User: What surface of the target does this binder cover?

Expert: The nanobody covers a largely helical surface of the exodeoxyribonuclease 7 small subunit from Alphaproteobacteria, where charged side chains surround hydrophobic ones. All structures and binding changes here are computed predictions, not observations.

User: Here are the sequences, each numbered sequentially, without antibody-specific numbering.

Target: MTDLGTIEEMSFEQAMAELEKTVNRLESGDTPLDESIRLFEYGSRLKKRCEFTLKAAQEKIEKITLDANGVPEGVEEAPF

Starting binder, the first baseline: QVQLQESGGGLVQAGGSLRLSCAASGGTDKIFGMAWFRQAPGKAREFAAGIAVASGFTDYEDSVKGRFTISRDNAKNTMYLQMNSLKPEDTAVYYCAASGLPLLGSWSDEDEFNYWGKGTQVTVSS

Here is the predicted structure of the unmutated complex.
Amino acid sequence: MTDLGTIEEMSFEQAMAELEKTVNRLESGDTPLDESIRLFEYGSRLKKRCEFTLKAAQEKIEKITLDANGVPEGVEEAPF
Amino acid sequence: QVQLQESGGGLVQAGGSLRLSCAASGGTDKIFGMAWFRQAPGKAREFAAGIAVASGFTDYEDSVKGRFTISRDNAKNTMYLQMNSLKPEDTAVYYCAASGLPLLGSWSDEDEFNYWGKGTQVTVSS
């Protein structure tokens, strides 16, 4: 039996798309409690995945800046 | 209520190709995932391929990986299964399935799918 894709295999963009849908479903206000708990758990895991992939991207940007200048410039310049 | 309608089944020779379609209607904004399941004669129904609606994330059962490609047209609410390099072992009724809740890594569990089509027959001859 094939193990289906997990959140840990999603790109930032994929996890963000799933998170947006999940939040919209929770905000609609008509979801039964047991379904809302599952949606919240899914959303919490997606949030962590988004944070992980964002941190990895920020570290890559900082490395590029260091290679170009040899002095760290921080992250305030990456406004995404 | 979500309704699913399969099409594209038929008879094909081994090595050939078929493309299955599953049109979804009624309340489709609630769908988190869609999948193809198949049931060969005398066997239990098994997962073949799945796709997450929002992200487009896909996965496949090992025996079809590399030969089958699942895709979805969000504007048409239609899922597709491109089946290439077909083998007699692929002979089965193929069912379209959809879930109104997130599938937390267990797409193969039939009980996670709320909506089912009637199935379309695929027959692969030697």
């Amino acid at each position: 039996m094939t193990d289906l894709g997990t959140i840990e295999e999603m790109s930032f963009e994929q996890a963000m798309a799933e998170l947006e849908k999940t939040v919209n479903r929770l905000e609609s206000g008509d979801t039964p409690l047991d379904e809302s708990i599952r949606l919240f758990e899914y959303g919490s895991r997606l949030k962590k995945r988004c944070e992980f992939t964002l941190k990895a991207a920020q570290e890559k940007i900082e490395k590029i800046t260091l290679d170009a200048n040899g002095v760290p410039e921080g992250v305030e310049e990456a406004p995404f | 209520q979500v309704q699913l309608q399969e099409s594209g089944g038929g008879l094909v020779q081994a090595g050939g190709s078929l493309r299955l379609s599953c049109a979804a209607s009624g309340g489709t904004d609630k769908i988190f995932g869609m999948a193809w399941f198949r049931q060969a004669p005398g066997k239990a129904r098994e997962f073949a391929a799945g796709i997450a609606v929002a992200s487009g994330f896909t996965d496949y059962e090992d025996s079809v990986k590399g030969r089958f490609t699942i895709s979805r047209d969000n504007a048409k609410n239609t899922m597709y299964l491109q089946m290439n390099s077909l083998k007699p072992e692929d002979t089965a009724v193929y069912y379209c399935a959809a879930s109104g809740l997130p599938l937390l890594g267990s797409w193969s569990d039939e009980d996670e799918f709320n909506y089912w089509g009637k199935g379309t027959q695929v027959t692969v001859s030697s």

Will P102L with G105P let the binder engage the target more strongly?

Expert: No, the prediction is far weaker engagement. In CDR3, binder Pro102 rests against target Leu39 and Tyr42 while its backbone hydrogen-bonds to Arg38; Gly105 only grazes target Asp3 and Leu4. The candidate has no reliable pose. Moving a proline may reshape the loop, but either mutation could be responsible.

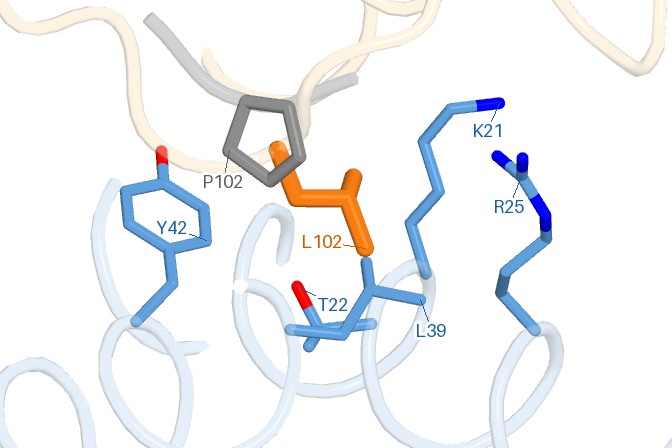
P102L is overlaid on the baseline pose near target Leu39 and Tyr42, with the old side chain gray, the new orange and target residues blue. Here and below, any dashes link polar atoms that lie close in one sampled model; a bond that most other predictions lack is treated as absent in the text.

User: How would you classify P102E, S106I and W107E together?

Expert: As strongly affinity-reducing in the model. Binder Ser106 has no stable contact, but Trp107 lies against target Leu4. Glutamates replace it and Pro102, plausibly a poor match for hydrophobic neighbours, though no dependable pose emerges to check.

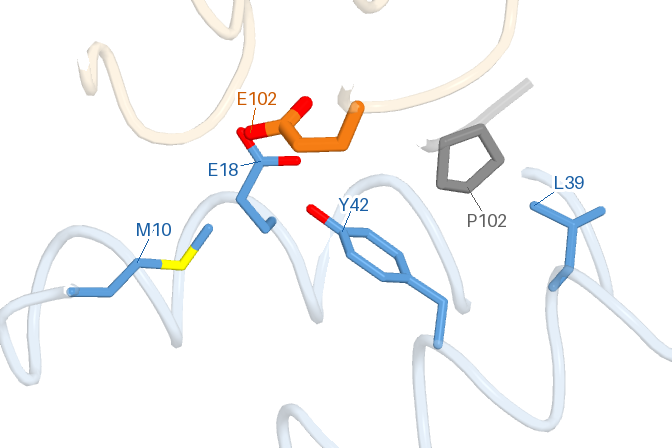
P102E is overlaid on the baseline pose near target Leu39 and Tyr42.

User: What do F57Y and P102Q do to complex formation?

Expert: It is predicted to be heavily disfavoured, again without a trustworthy pose. Binder Phe57, against target Glu9, gains only a hydroxyl, so suspicion falls on losing Pro102.

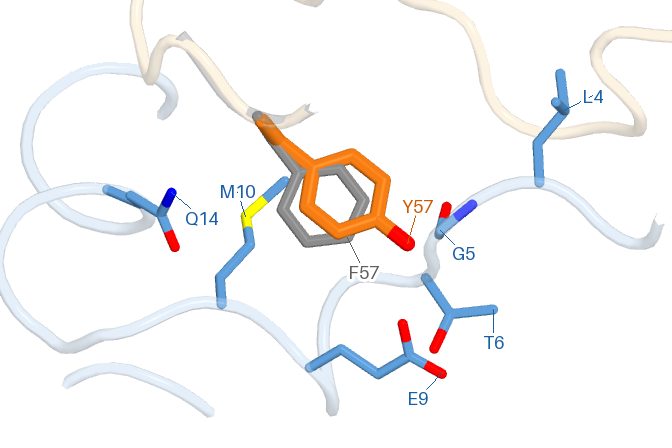
F57Y is overlaid on the baseline pose near target Glu9, Met10 and Gln14.

User: Can A54F, F57S and L101S be regarded as beneficial?

Expert: No, they are predicted to be very detrimental, and the pose is unresolved. Binder Ala54 fits against target Ala17, Glu18 and Lys21, where phenylalanine may be too large. The serines remove binder surface that meets target Glu9, Glu35 and Arg38.

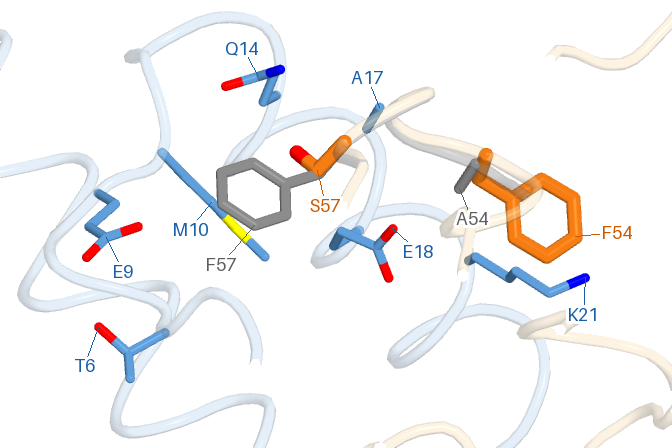
A54F and F57S are overlaid on the baseline pose near target Glu9, Ala17, Glu18 and Lys21.

User: Will D29P, G105S and W107E strengthen engagement?

Expert: No, it is expected to weaken. Binder Pro29 keeps the backbone hydrogen bond to target Lys21, and Ser105 gains one to Asp3. However, Glu107 merely brushes target Met1 instead of covering Leu4, and binder Gly100 loses its backbone bond to Arg25. Those losses may outweigh the gain.

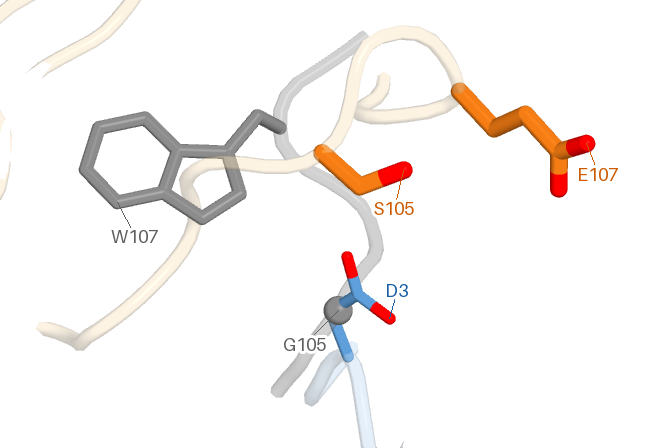
G105S and W107E appear with target Asp3, the old binder overlaid on the new pose.

User: How do A52I, G100T and S108A classify?

Expert: As affinity-reducing, by prediction. Binder Thr100 preserves the backbone bond to target Arg25, Ile52 loses alanine's faint touch on Glu18, and position 108 stays uninvolved. Elsewhere, binder Phe32 leaves target Thr22, Ala54 leaves Ala17, and Ser55 loses a hydrogen bond to Glu18, suggesting a shifted fit.

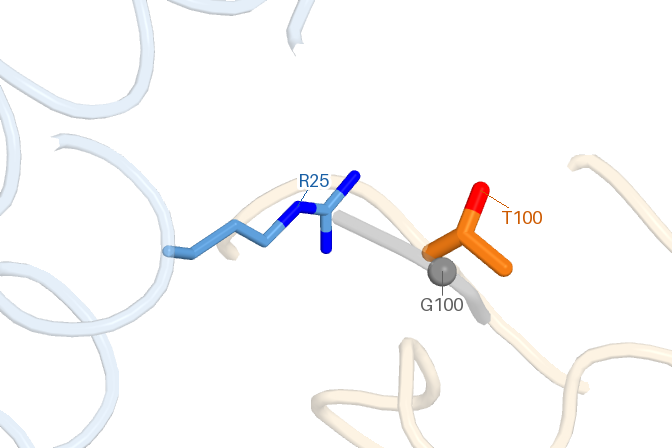
G100T appears beside target Arg25.

User: What is the outlook for complex formation with S55K, L101P and S108V?

Expert: It is predicted to be sharply disfavoured. Binder Ser55 nestles against target Gln14 and Glu18, bonding to the latter through both backbone and side chain. Lysine may not fit there, and Pro101 may distort CDR3, but no credible pose separates these possibilities.

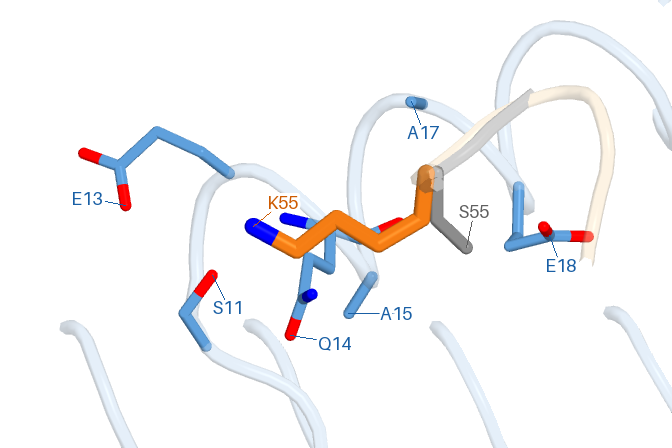
S55K is overlaid on the baseline pose near target Gln14 and Glu18.

User: Are K30R and A52L beneficial?

Expert: Yes, greatly so in the prediction, and this candidate becomes the baseline. Binder Lys30 hardly reaches target Arg25. Arg30 lies against it despite their like charges, bonds to it through the backbone, and forms a salt bridge with target Glu35. Binder Leu52 turns a glancing contact with target Glu18 into real packing. Either mutation, or both, could supply the gain.

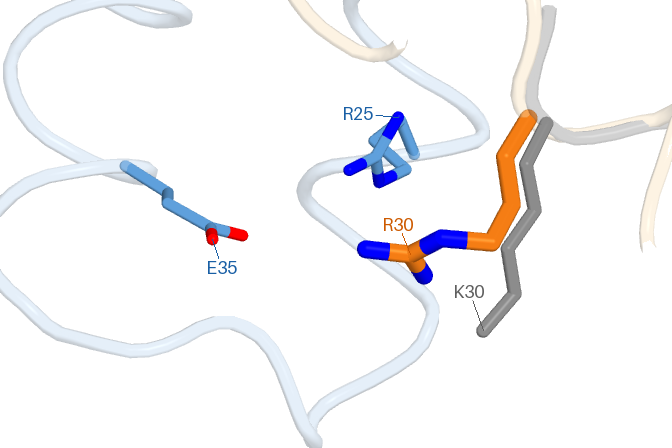
K30R appears with target Arg25 and Glu35.

User: Will P102E and L103M tighten engagement?

Expert: No, the model makes it much weaker. Binder Glu102 still meets target Leu39 and Tyr42 and lies against Arg38, but the backbone bond to Arg38 disappears, as does Gly100's to Arg25. Binder Met103 skims target Tyr42, having lost leucine's light touch on Arg38. Proline's rigidity probably helps align those backbone bonds.

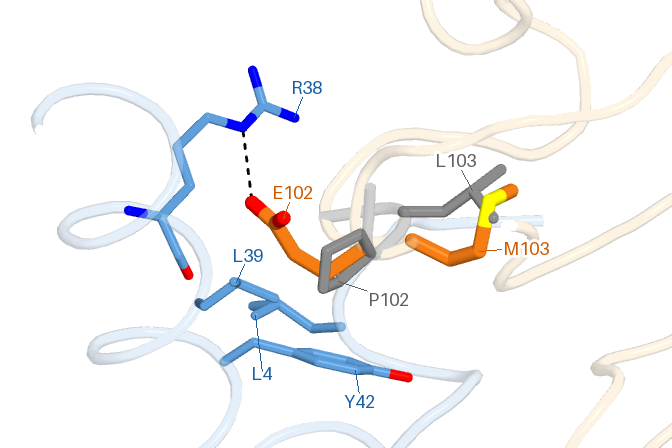
P102E and L103M appear with target Arg38, Leu39 and Tyr42.

User: Which class fits I31E, F32Y and V53N?

Expert: Predicted affinity-reducing. Binder Glu31 keeps the backbone bond to target Lys21. Tyr32 retains phenylalanine's contacts with target Lys21, Arg25, Leu39 and Tyr42, and swaps packing on Thr22 for a hydrogen bond. Binder Asn53 loses a marginal contact with target Glu18. These modest changes do not clearly explain the decline.

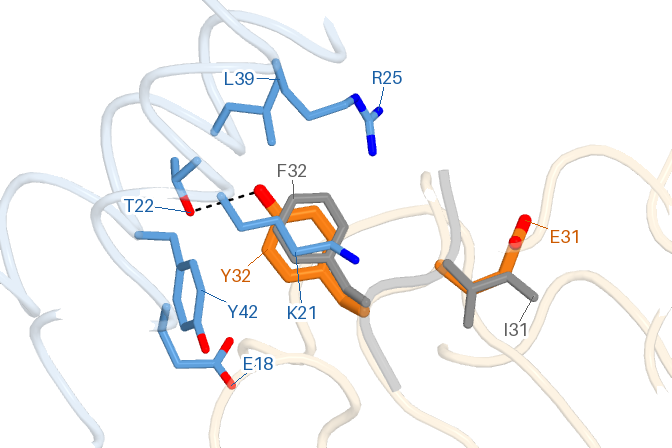
F32Y and I31E appear with target Lys21, Thr22, Arg25, Leu39 and Tyr42.

User: How does complex formation respond to F57H, P102F and E112D?

Expert: It is computed to be strongly disfavoured. Binder His57 hydrogen-bonds to target Glu9 but gives up Met10 and Gln14, which Phe57 covers in this baseline. Phe102 makes no lasting contact, and the shorter Asp112 loses the salt bridge to target Arg38. Binder Leu101 also leaves Arg38, and Arg30 and Gly100 lose their backbone bonds to target Arg25.

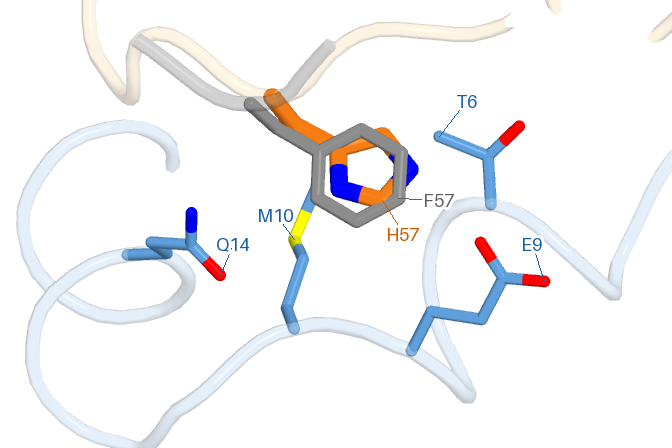
F57H appears with target Thr6, Glu9, Met10 and Gln14.

User: Do I31D and A54M count as beneficial?

Expert: No, they are predicted to be highly detrimental. Binder Asp31 retains the backbone bond to target Lys21. Met54 keeps target Ala17 and Lys21 but loses Glu18, and binder Asp59 now sits near the like-charged target Asp3. Extra bulk at 54 may displace CDR2.

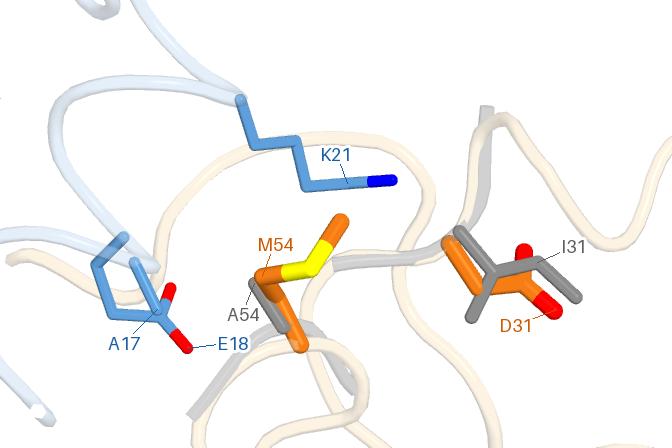
A54M and I31D appear with target Ala17, Glu18 and Lys21.

User: Will I31L, G33P and G100T give stronger engagement?

Expert: Yes, it is predicted to be stronger, making this the baseline. Binder Leu31 and Thr100 keep the backbone bonds to target Lys21 and Arg25, Pro33 stays off the target, and Asp29 loses its bond to Lys21. The contacts do not explain the gain; replacing glycines might stiffen the loops. G100T also appears in an earlier losing candidate, so it guarantees nothing.

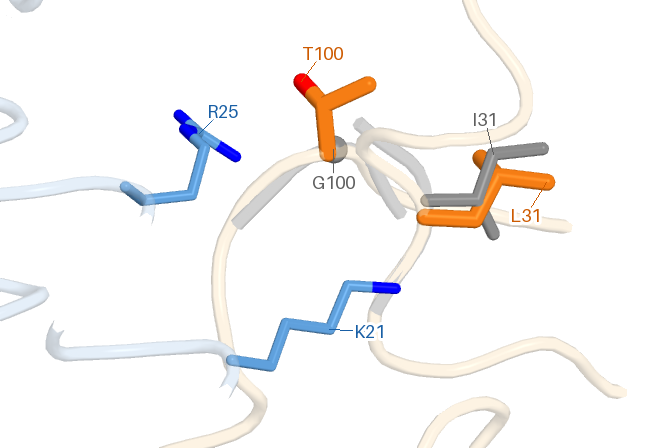
I31L and G100T appear with target Lys21 and Arg25.

User: How would you classify R30D with F57K?

Expert: As roughly neutral in the model, so the baseline stays. Binder Asp30 loses the backbone bond to target Arg25 but removes the like-charge pairing, and Phe32 also leaves Arg25. Binder Lys57 gives up target Thr6 and Met10 for a salt bridge with Glu9, while Asp59 gains a hydrogen bond to Thr6. Gains and losses may cancel.

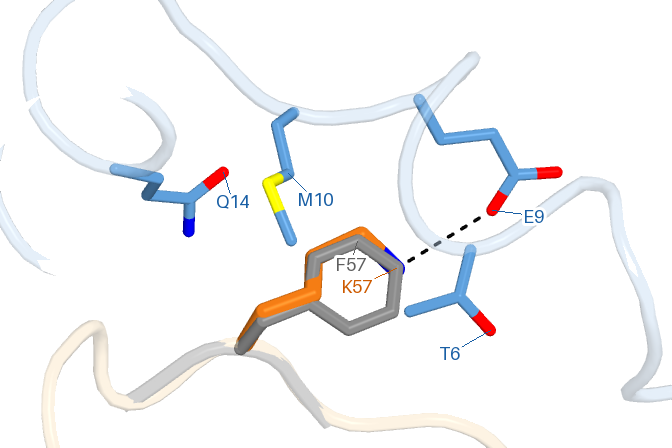
F57K appears with target Thr6, Glu9, Met10 and Gln14.

User: What happens to complex formation with L31V and L52W?

Expert: It is predicted to be greatly disfavoured. Binder Val31 keeps the backbone bond to target Lys21. Trp52 reaches beyond Glu18 to target Leu4, Met10 and Tyr42, and binder Ala54 gains a backbone bond to Glu18. Added contacts cannot explain the drop, though the large ring may strain the fit.

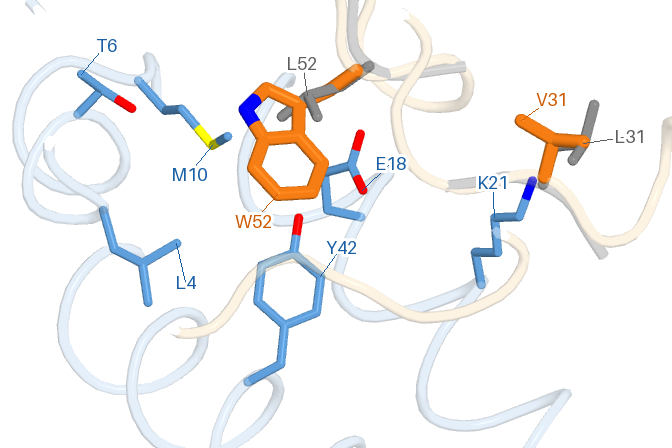
L52W and L31V appear with target Leu4, Met10, Glu18, Lys21 and Tyr42.

User: Can L31I, A54F and F57R be considered beneficial?

Expert: No, the predicted harm is large. Binder Arg57 forms a salt bridge and a hydrogen bond with target Glu9 but leaves Thr6 and Met10. Phe54 loses target Glu18, Ile31 loses its bond to Lys21, and Phe32 comes away from Lys21 and Arg25. Bulk at 54 may be prying CDR1 away.

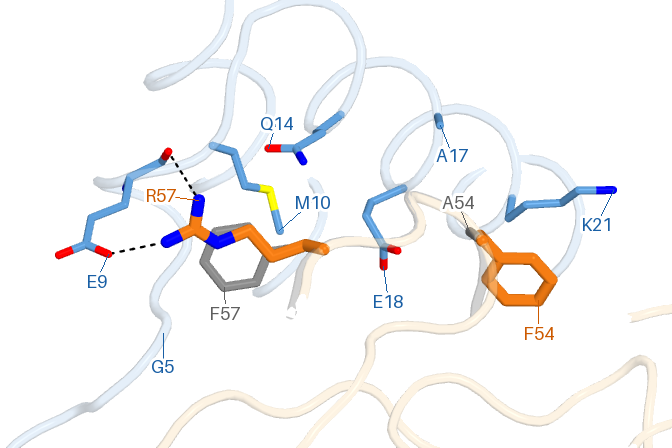
F57R and A54F appear with target Glu9, Gln14, Glu18 and Lys21.

User: Which design comes out best, and what does this target want?

Expert: The best carries K30R, I31L, G33P, A52L and G100T. Its interface is confidently modelled, and it is predicted to bind far better than the start.

Final binder: QVQLQESGGGLVQAGGSLRLSCAASGGTDRLFPMAWFRQAPGKAREFAAGILVASGFTDYEDSVKGRFTISRDNAKNTMYLQMNSLKPEDTAVYYCAASTLPLLGSWSDEDEFNYWGKGTQVTVSS

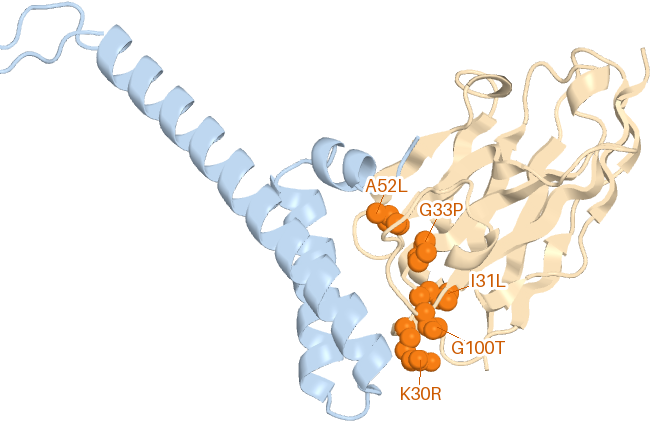
The final complex shows the target in pale blue, the binder in pale orange and the mutated side chains as orange spheres.

The predictions favour binder Phe32 and Pro102 against target Leu39 and Tyr42, with Leu101, Leu104 and Glu112 around target Arg38. Backbone bonds from binder positions 30, 31, 100 and 102 hold target Lys21, Arg25 and Arg38. Near target Glu18, they favour a medium-sized Leu52 and small Ala54 and Ser55. Binder Phe57 covers target Thr6 to Gln14, although Lys57 with Asp30 does about as well as Phe57 with Arg30.

They argue against replacing Pro102, enlarging position 54, tryptophan at 52, and acidic residues at 31 or 107. Every candidate combines mutations, so these preferences remain inferences, and extra contacts alone do not ensure better predicted binding.